Client: This site on Immunity protein 50 from Mucilaginibacter mixes greasy helical side chains with charged ones and exposed loop backbone. How can a nanobody cover the first while satisfying the rest?

The target is: MELGFYILLSVRTPAGFDSYGQYFLGNDRNFADLLFDSFKGREHSGSDLLHIDLMETTGEIPVKIKSISCTLEELTCNIKLIVRGIFRQKNLTEFNGYGQATME

The starting nanobody, numbered sequentially rather than by an antibody scheme, is: QVQLVESGGGVVQPGRSLRLSCAASGFTGSILLMGWYRQAPGKQRELVARINSDGSRTNYADSVKGRFTISRDNSKNTMYLQMNSLKPEDTAVYYCAAYIATPYEFGPLHWGQGTQVTVSS

Predicted structure:
Amino acid sequence: MELGFYILLSVRTPAGFDSYGQYFLGNDRNFADLLFDSFKGREHSGSDLLHIDLMETTGEIPVKIKSISCTLEELTCNIKLIVRGIFRQKNLTEFNGYGQATME
Amino acid sequence: QVQLVESGGGVVQPGRSLRLSCAASGFTGSILLMGWYRQAPGKQRELVARINSDGSRTNYADSVKGRFTISRDNSKNTMYLQMNSLKPEDTAVYYCAAYIATPYEFGPLHWGQGTQVTVSS
């Protein structure tokens, strides 16, 4: 199991929670916290279906550090934030293959 | 270029309130996260509060929970920190910070110049 921080995406089903995505963030706790705190969502309630967890692995057992619920619309926004954050952390200082990219 | 300008600092007695403001300008793209940090003399800068782009989520240092409230007005690109029940240990320079993402920038954390808050009798 990779050491560091990752985002875990899961959905509530009648049989429990099914995870459907993981995004490795690396070992920078400050980056992981900044990214997670930028997400849209709310504290869990009993009816929430979509969960996003900040996880830490320092050994063989992952530990949940933070967790929120979100709507599908909010999840779409949060995935965009995850992608931008990961590219920033990998120090992608070069522009794309054609130099500059326009804003989305 | 990005500018963050803090205001609202001052000298107050313990138990009183102050409201800090931070106006952001000179940027393209989205302000993903705004926050207040503080630094007392001889200490490292510490997080006080953060707020996300639409205000749906806030985070507070334990030392200020229940006393401080962060908010933002996106129509004015301005963030606020309402500081109630101020204590001498809240004395510090308070810095505004913003995380901005654009297609050309990774969104480093941008900082203001700081505003002094002094709580003393």

Consultant: We can compare each design with the best so far, the template. All structures and binding outcomes here are computational estimates, and none has been measured.

Client: The binder's Ala101, in CDR3, rests against target Arg84. How does proline in its place alter recognition?

Consultant: Predicted recognition is about unchanged. Proline only grazes Arg84, while the pose shifts and binder Phe106 reaches target Leu35 and Gly85, perhaps compensating.

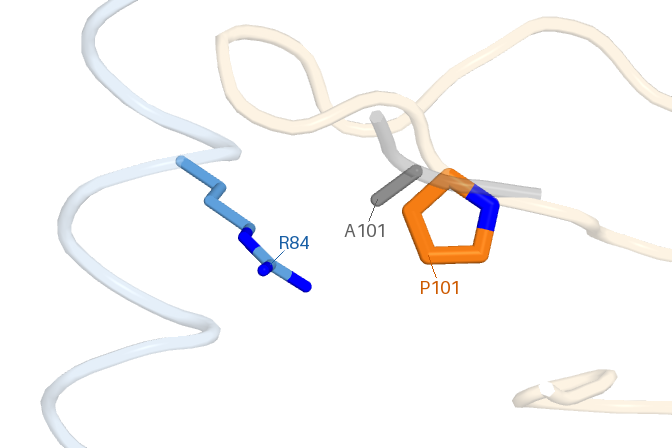
Proline in place of Ala101 beside target Arg84, with the old side chain gray, the new orange and target residues blue. Dashes in these pictures mark polar contacts in a single prediction; the text follows the consensus of the predictions, so the two can differ.

Client: Tyr104 in CDR3 has no steady target contact. Would aspartate in its place compromise the hold?

Consultant: Unlikely; the modelled hold stays about the same. The pose shifts, but aspartate finds no lasting partner either, which may explain the indifference.

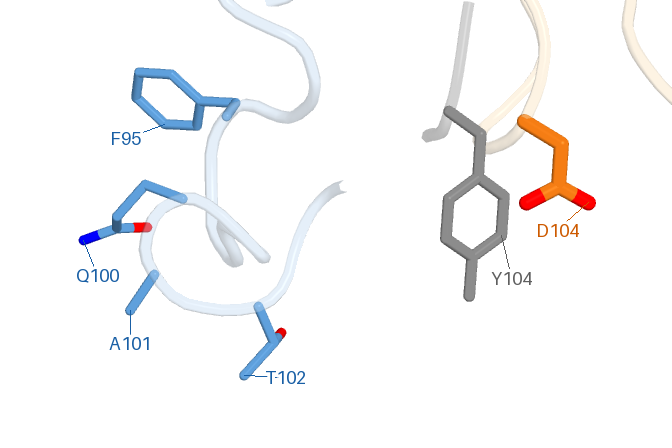
Aspartate in place of Tyr104, with target Phe95, Gln100, Ala101 and Thr102.

Client: Phe106 in CDR3 lies against target Arg88. How does a design with valine there fare?

Consultant: It is predicted to fare better and becomes the template. Valine settles against target Arg84 and Gly85 in a shifted pose. Binder Arg57 gains a salt bridge to target Asp37, though binder Gly107 loses its backbone hydrogen bond to Arg88. The smaller side chain probably lets the nanobody seat differently.

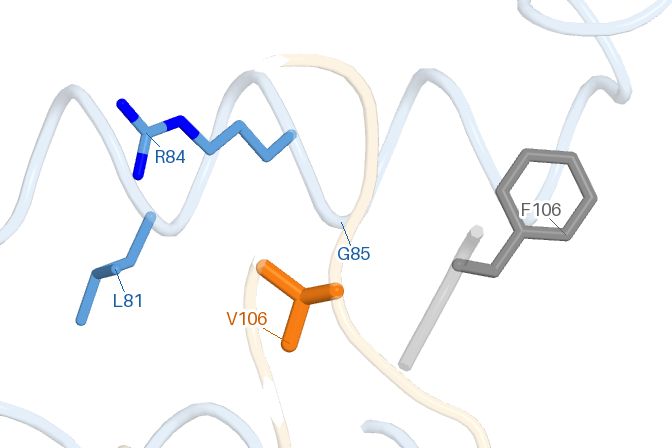
Valine in place of Phe106, with the old binder overlaid on the new pose, near target Leu81, Arg84 and Gly85.

Client: Pro108 in CDR3 contacts target Arg88. Where does a design with leucine there stand?

Consultant: Behind the template in predicted binding. Leucine scarcely reaches Arg88, and binder Thr102 loses its backbone hydrogen bond to target Arg84. Proline's rigid ring may help shape the loop.

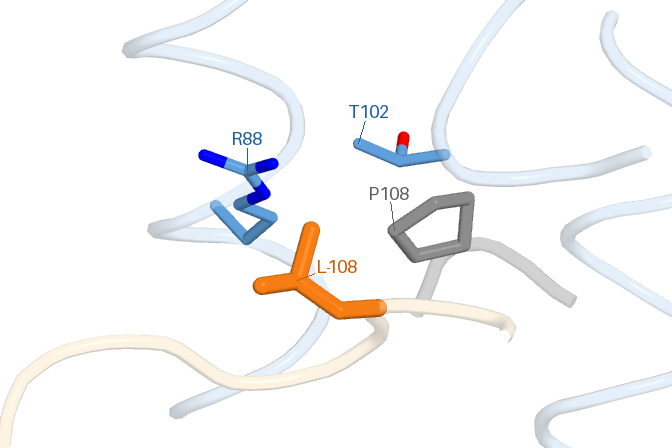
Leucine in place of Pro108, with target Arg88 and Thr102.

Client: Asn52 in CDR2 touches target Ser38 and hydrogen-bonds to the backbone of target Phe39. Does histidine there make a tighter or looser binder?

Consultant: Far looser, by prediction. No reliable pose emerges, so new contacts are unknown. The ring probably cannot reproduce the small amide's bonding geometry.

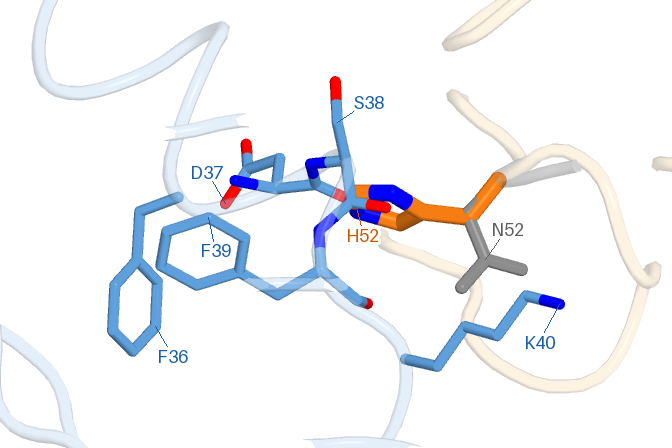
Histidine in place of Asn52, overlaid on the template's pose beside target Ser38 and Phe39.

Client: Leu33 in CDR1 sits against target Leu34 and Asp37. True or false: lysine in its place would boost affinity.

Consultant: False; computed affinity falls sharply, with no convincing pose. Despite the nearby aspartate, burying a charge against the target's leucine is probably costly.

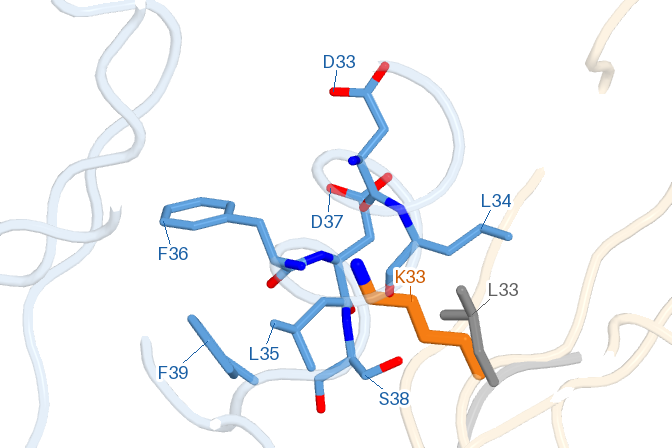
Lysine in place of Leu33, overlaid on the template's pose near target Leu34, Asp37 and Ser38.

Client: Glu105 in CDR3 touches target Thr93 and Arg88, forming a salt bridge with the latter. How does tyrosine there alter recognition?

Consultant: Predicted recognition is essentially unchanged. Tyrosine still leans on Arg88, and binder Val106 gains a backbone hydrogen bond to it, possibly offsetting the lost salt bridge.

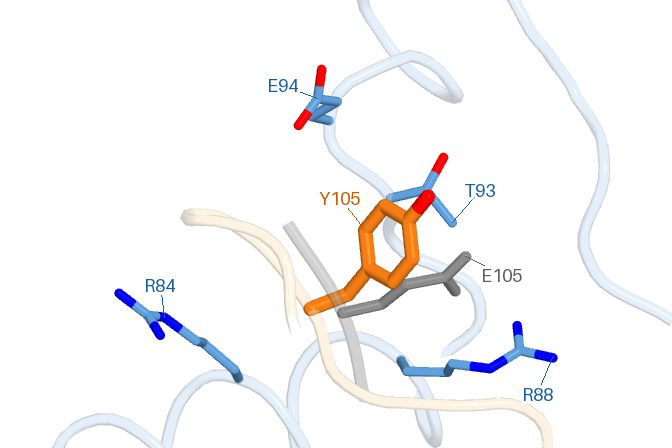
Tyrosine in place of Glu105, with target Arg84, Arg88, Thr93 and Glu94.

Client: Arg57 in CDR2 hydrogen-bonds to the target backbone at Phe36, Asp37 and Phe39, pairs with Asp37's charge, and touches Gly41 and Ile68. Binder Leu33 meets target Leu34 and Asp37. Would tryptophan in place of Arg57, with valine in place of Leu33, compromise the hold?

Consultant: Yes, severely, the predictions suggest. There is no dependable pose, and this pair alone cannot show which mutation is responsible.

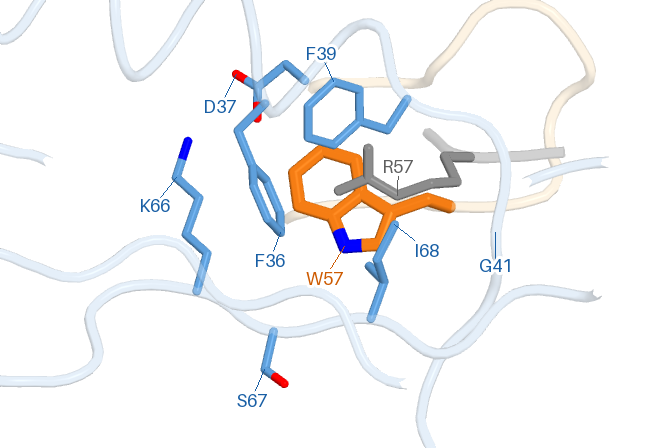
Tryptophan in place of Arg57 in the double mutant, with target Phe36, Asp37, Phe39 and Ile68.

Client: How does tryptophan in place of Arg57 fare alone, replacing those same contacts?

Consultant: Far worse in the predictions, again without a credible pose. This mutation suffices for the damage, leaving valine's effect unknown. An indole presumably cannot replace arginine's positive charge and several hydrogen-bond donors.

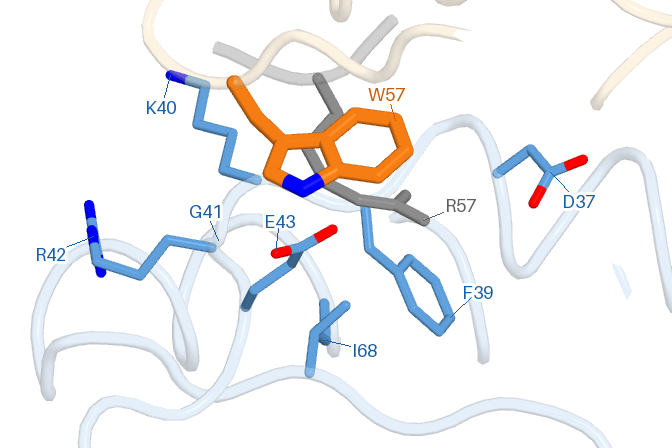
Tryptophan in place of Arg57, with target Asp37, Phe39, Gly41 and Ile68.

Client: Tyr99 in CDR3 rests on target Leu34. Where does a design with leucine there stand?

Consultant: About level with the template, as computed. Leucine keeps that contact, suggesting that a nonpolar surface is enough here. The template retains tyrosine.

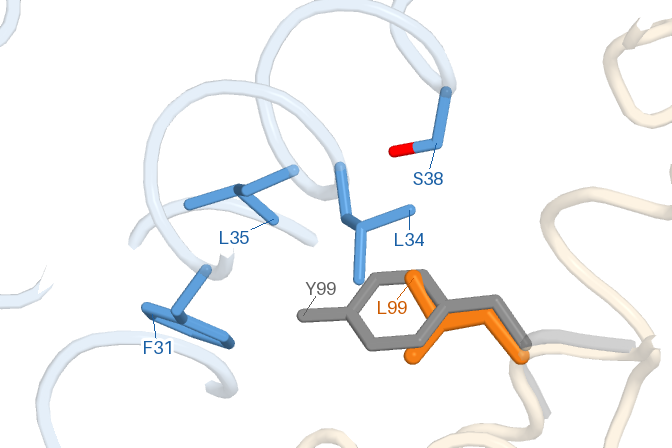
Leucine in place of Tyr99, with target Phe31, Leu34, Leu35 and Ser38.

Client: In CDR2, Asn52 engages target Ser38 and Phe39, while Asp54 touches target Lys40. Is binding tighter or looser with lysine in place of Asn52 and valine in place of Asp54?

Consultant: Much looser, by prediction, with no trustworthy pose. Losing the amide or making the loop more positive near Lys40 could each hurt, but the effects cannot be separated.

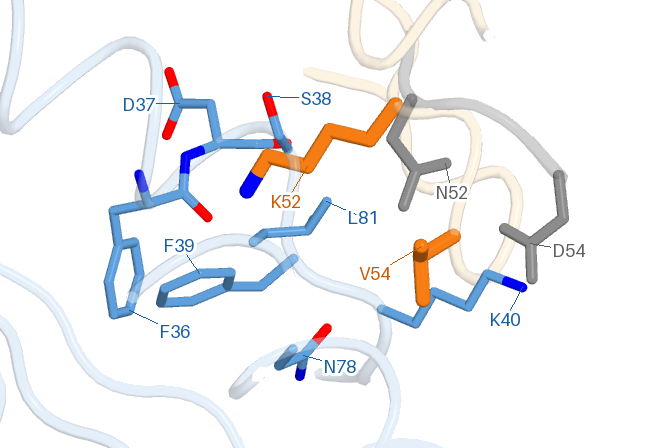
Lysine in place of Asn52 and valine in place of Asp54, overlaid on the template's pose near target Ser38, Phe39 and Lys40.

Client: Leu32 in CDR1 contacts target Ser38 and Leu81; binder Val106 contacts target Arg84 and Gly85. True or false: proline in place of Leu32, with isoleucine in place of Val106, would boost affinity.

Consultant: True, predicted affinity rises greatly, and both enter the template. Proline keeps Leu81, isoleucine keeps Arg84, and binder Arg50 regains a contact with target Leu34. These contacts hardly explain so large a gain. Loop stiffening or better filling may contribute, but neither mutation can be credited alone.

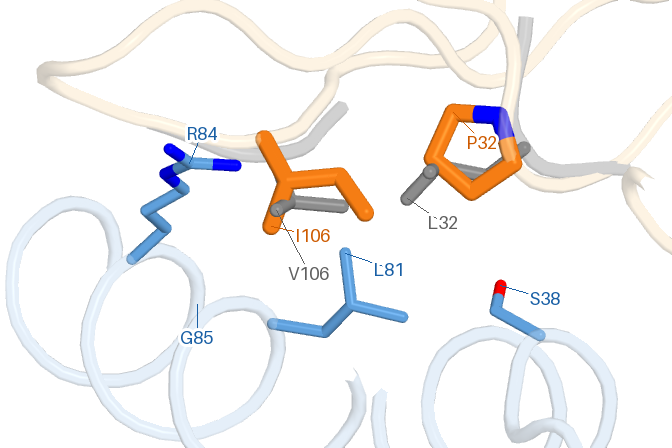
Proline in place of Leu32 and isoleucine in place of Val106, with target Ser38, Leu81, Arg84 and Gly85.

Client: Binder Arg57 grips the target backbone and Asp37, which Asn59 in CDR2 only brushes. How does tyrosine in place of both Arg57 and Asn59 alter recognition?

Consultant: Predicted recognition worsens greatly, leaving no reliable pose. Losing arginine's network is the likely cause, as with tryptophan, though the second tyrosine may contribute.

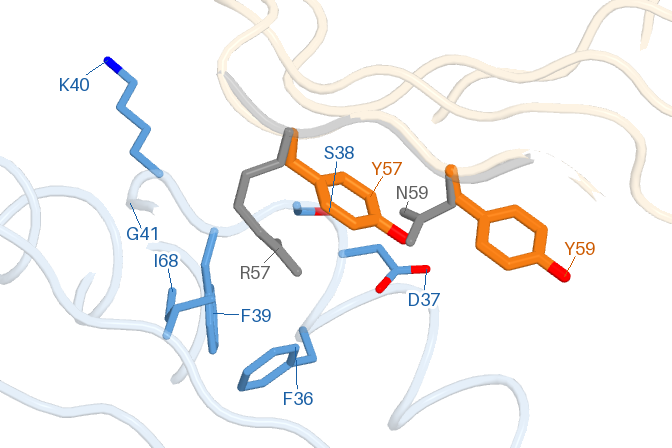
Tyrosines in place of Arg57 and Asn59, overlaid on the template's pose near target Phe36, Asp37 and Phe39.

Client: Pro103 in CDR3 hardly reaches target Arg84. Would glycine in its place compromise the hold?

Consultant: Unlikely; the hold is expected to tighten, and glycine joins the template. Its backbone hydrogen-bonds to Arg84, replacing the bond from binder Thr102. Binder Tyr104 now meets target Phe87, and binder Ile106 gains a backbone bond to target Arg88, although binder Glu105 loses its salt bridge. Glycine's freedom probably lets the loop follow the helix.

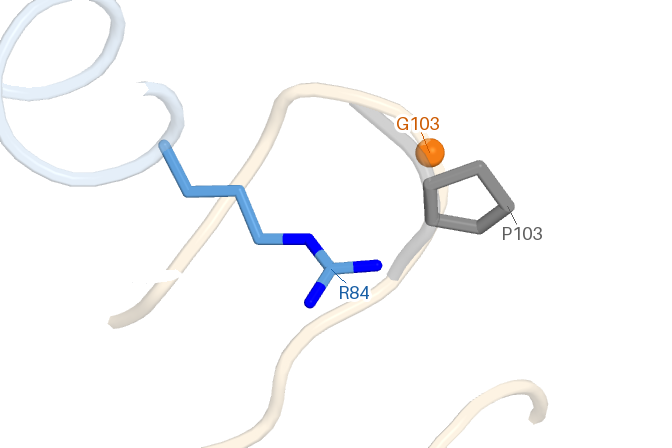
Glycine in place of Pro103, beside target Arg84.

Client: Binder Pro108 now only grazes target Arg88. How does alanine in its place fare?

Consultant: Far worse, as modelled. Alanine makes no steady contact, and over in CDR2, Asp54 leaves target Lys40 and Ser56 loses its bond to target Gly41. Together with the leucine result, this suggests that proline matters through loop shape.

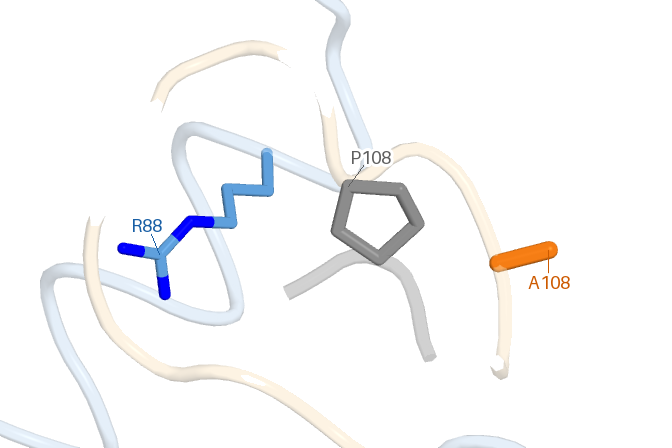
Alanine in place of Pro108, with target Arg88.

Client: Binder Asn52 still touches target Ser38 and bonds to Phe39's backbone. Where does a design with aspartate in place of Asn52 stand?

Consultant: Far behind the template in predicted binding, without a convincing pose. Aspartate has nearly the same shape, but its side chain is charged and cannot donate a hydrogen bond, so the neutral amide appears important.

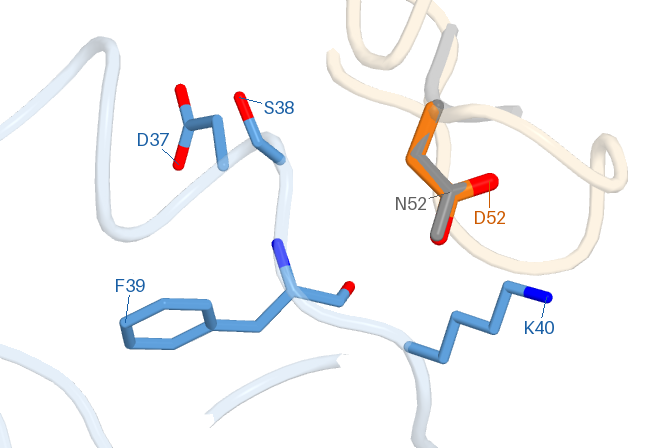
Aspartate in place of Asn52, overlaid on the template's pose near target Asp37, Ser38, Phe39 and Lys40.

Client: In CDR3, Ala101 touches target Arg84 and Leu109 covers target Leu34. Is binding tighter or looser with serine in place of Ala101 and glutamate in place of Leu109?

Consultant: Far looser, by prediction. Serine hydrogen-bonds to target Arg88, which glutamate merely brushes. The pose shifts, costing binder Pro32 its contact with target Leu81, binder Arg57 its salt bridge and binder Gly103 its backbone bond. Removing nonpolar cover from Leu34 is a plausible cause, though neither mutation is isolated.

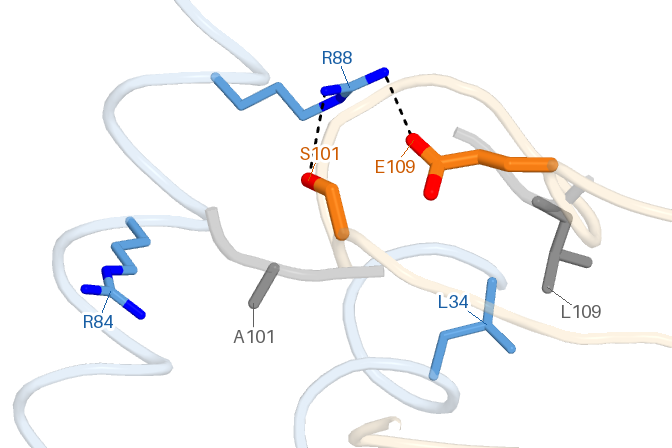
Serine in place of Ala101 and glutamate in place of Leu109, with target Leu34, Arg84 and Arg88.

Client: Which design is best overall?

Consultant: The one carrying Pro32, Gly103 and Ile106, predicted to bind far better than the start: QVQLVESGGGVVQPGRSLRLSCAASGFTGSIPLMGWYRQAPGKQRELVARINSDGSRTNYADSVKGRFTISRDNSKNTMYLQMNSLKPEDTAVYYCAAYIATGYEIGPLHWGQGTQVTVSS

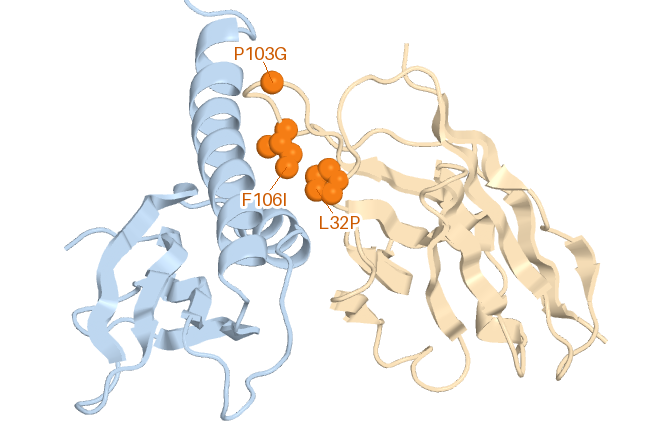
The final complex, target pale blue and binder pale orange, with side chains that differ from the start as orange spheres.

Client: What does this target want from a binder?

Consultant: The predictions favor precise polar chemistry in CDR2: Asn52's neutral amide and Arg57's guanidinium facing the target backbone, with binder Arg50 and Arg57 pairing with target Asp37. Beside that, they favor nonpolar cover for target Leu34 from binder Leu33, Leu109 and either tyrosine or leucine at 99.

Along the target helix from Leu81 to Arg88, they favor binder Pro32 together with a branched aliphatic residue at 106, and a CDR3 flexible at Gly103 but constrained at Pro108. They argue against aromatics at binder position 57, histidine or charges at 52, charges facing target Leu34, and replacing Pro108, however little it touches.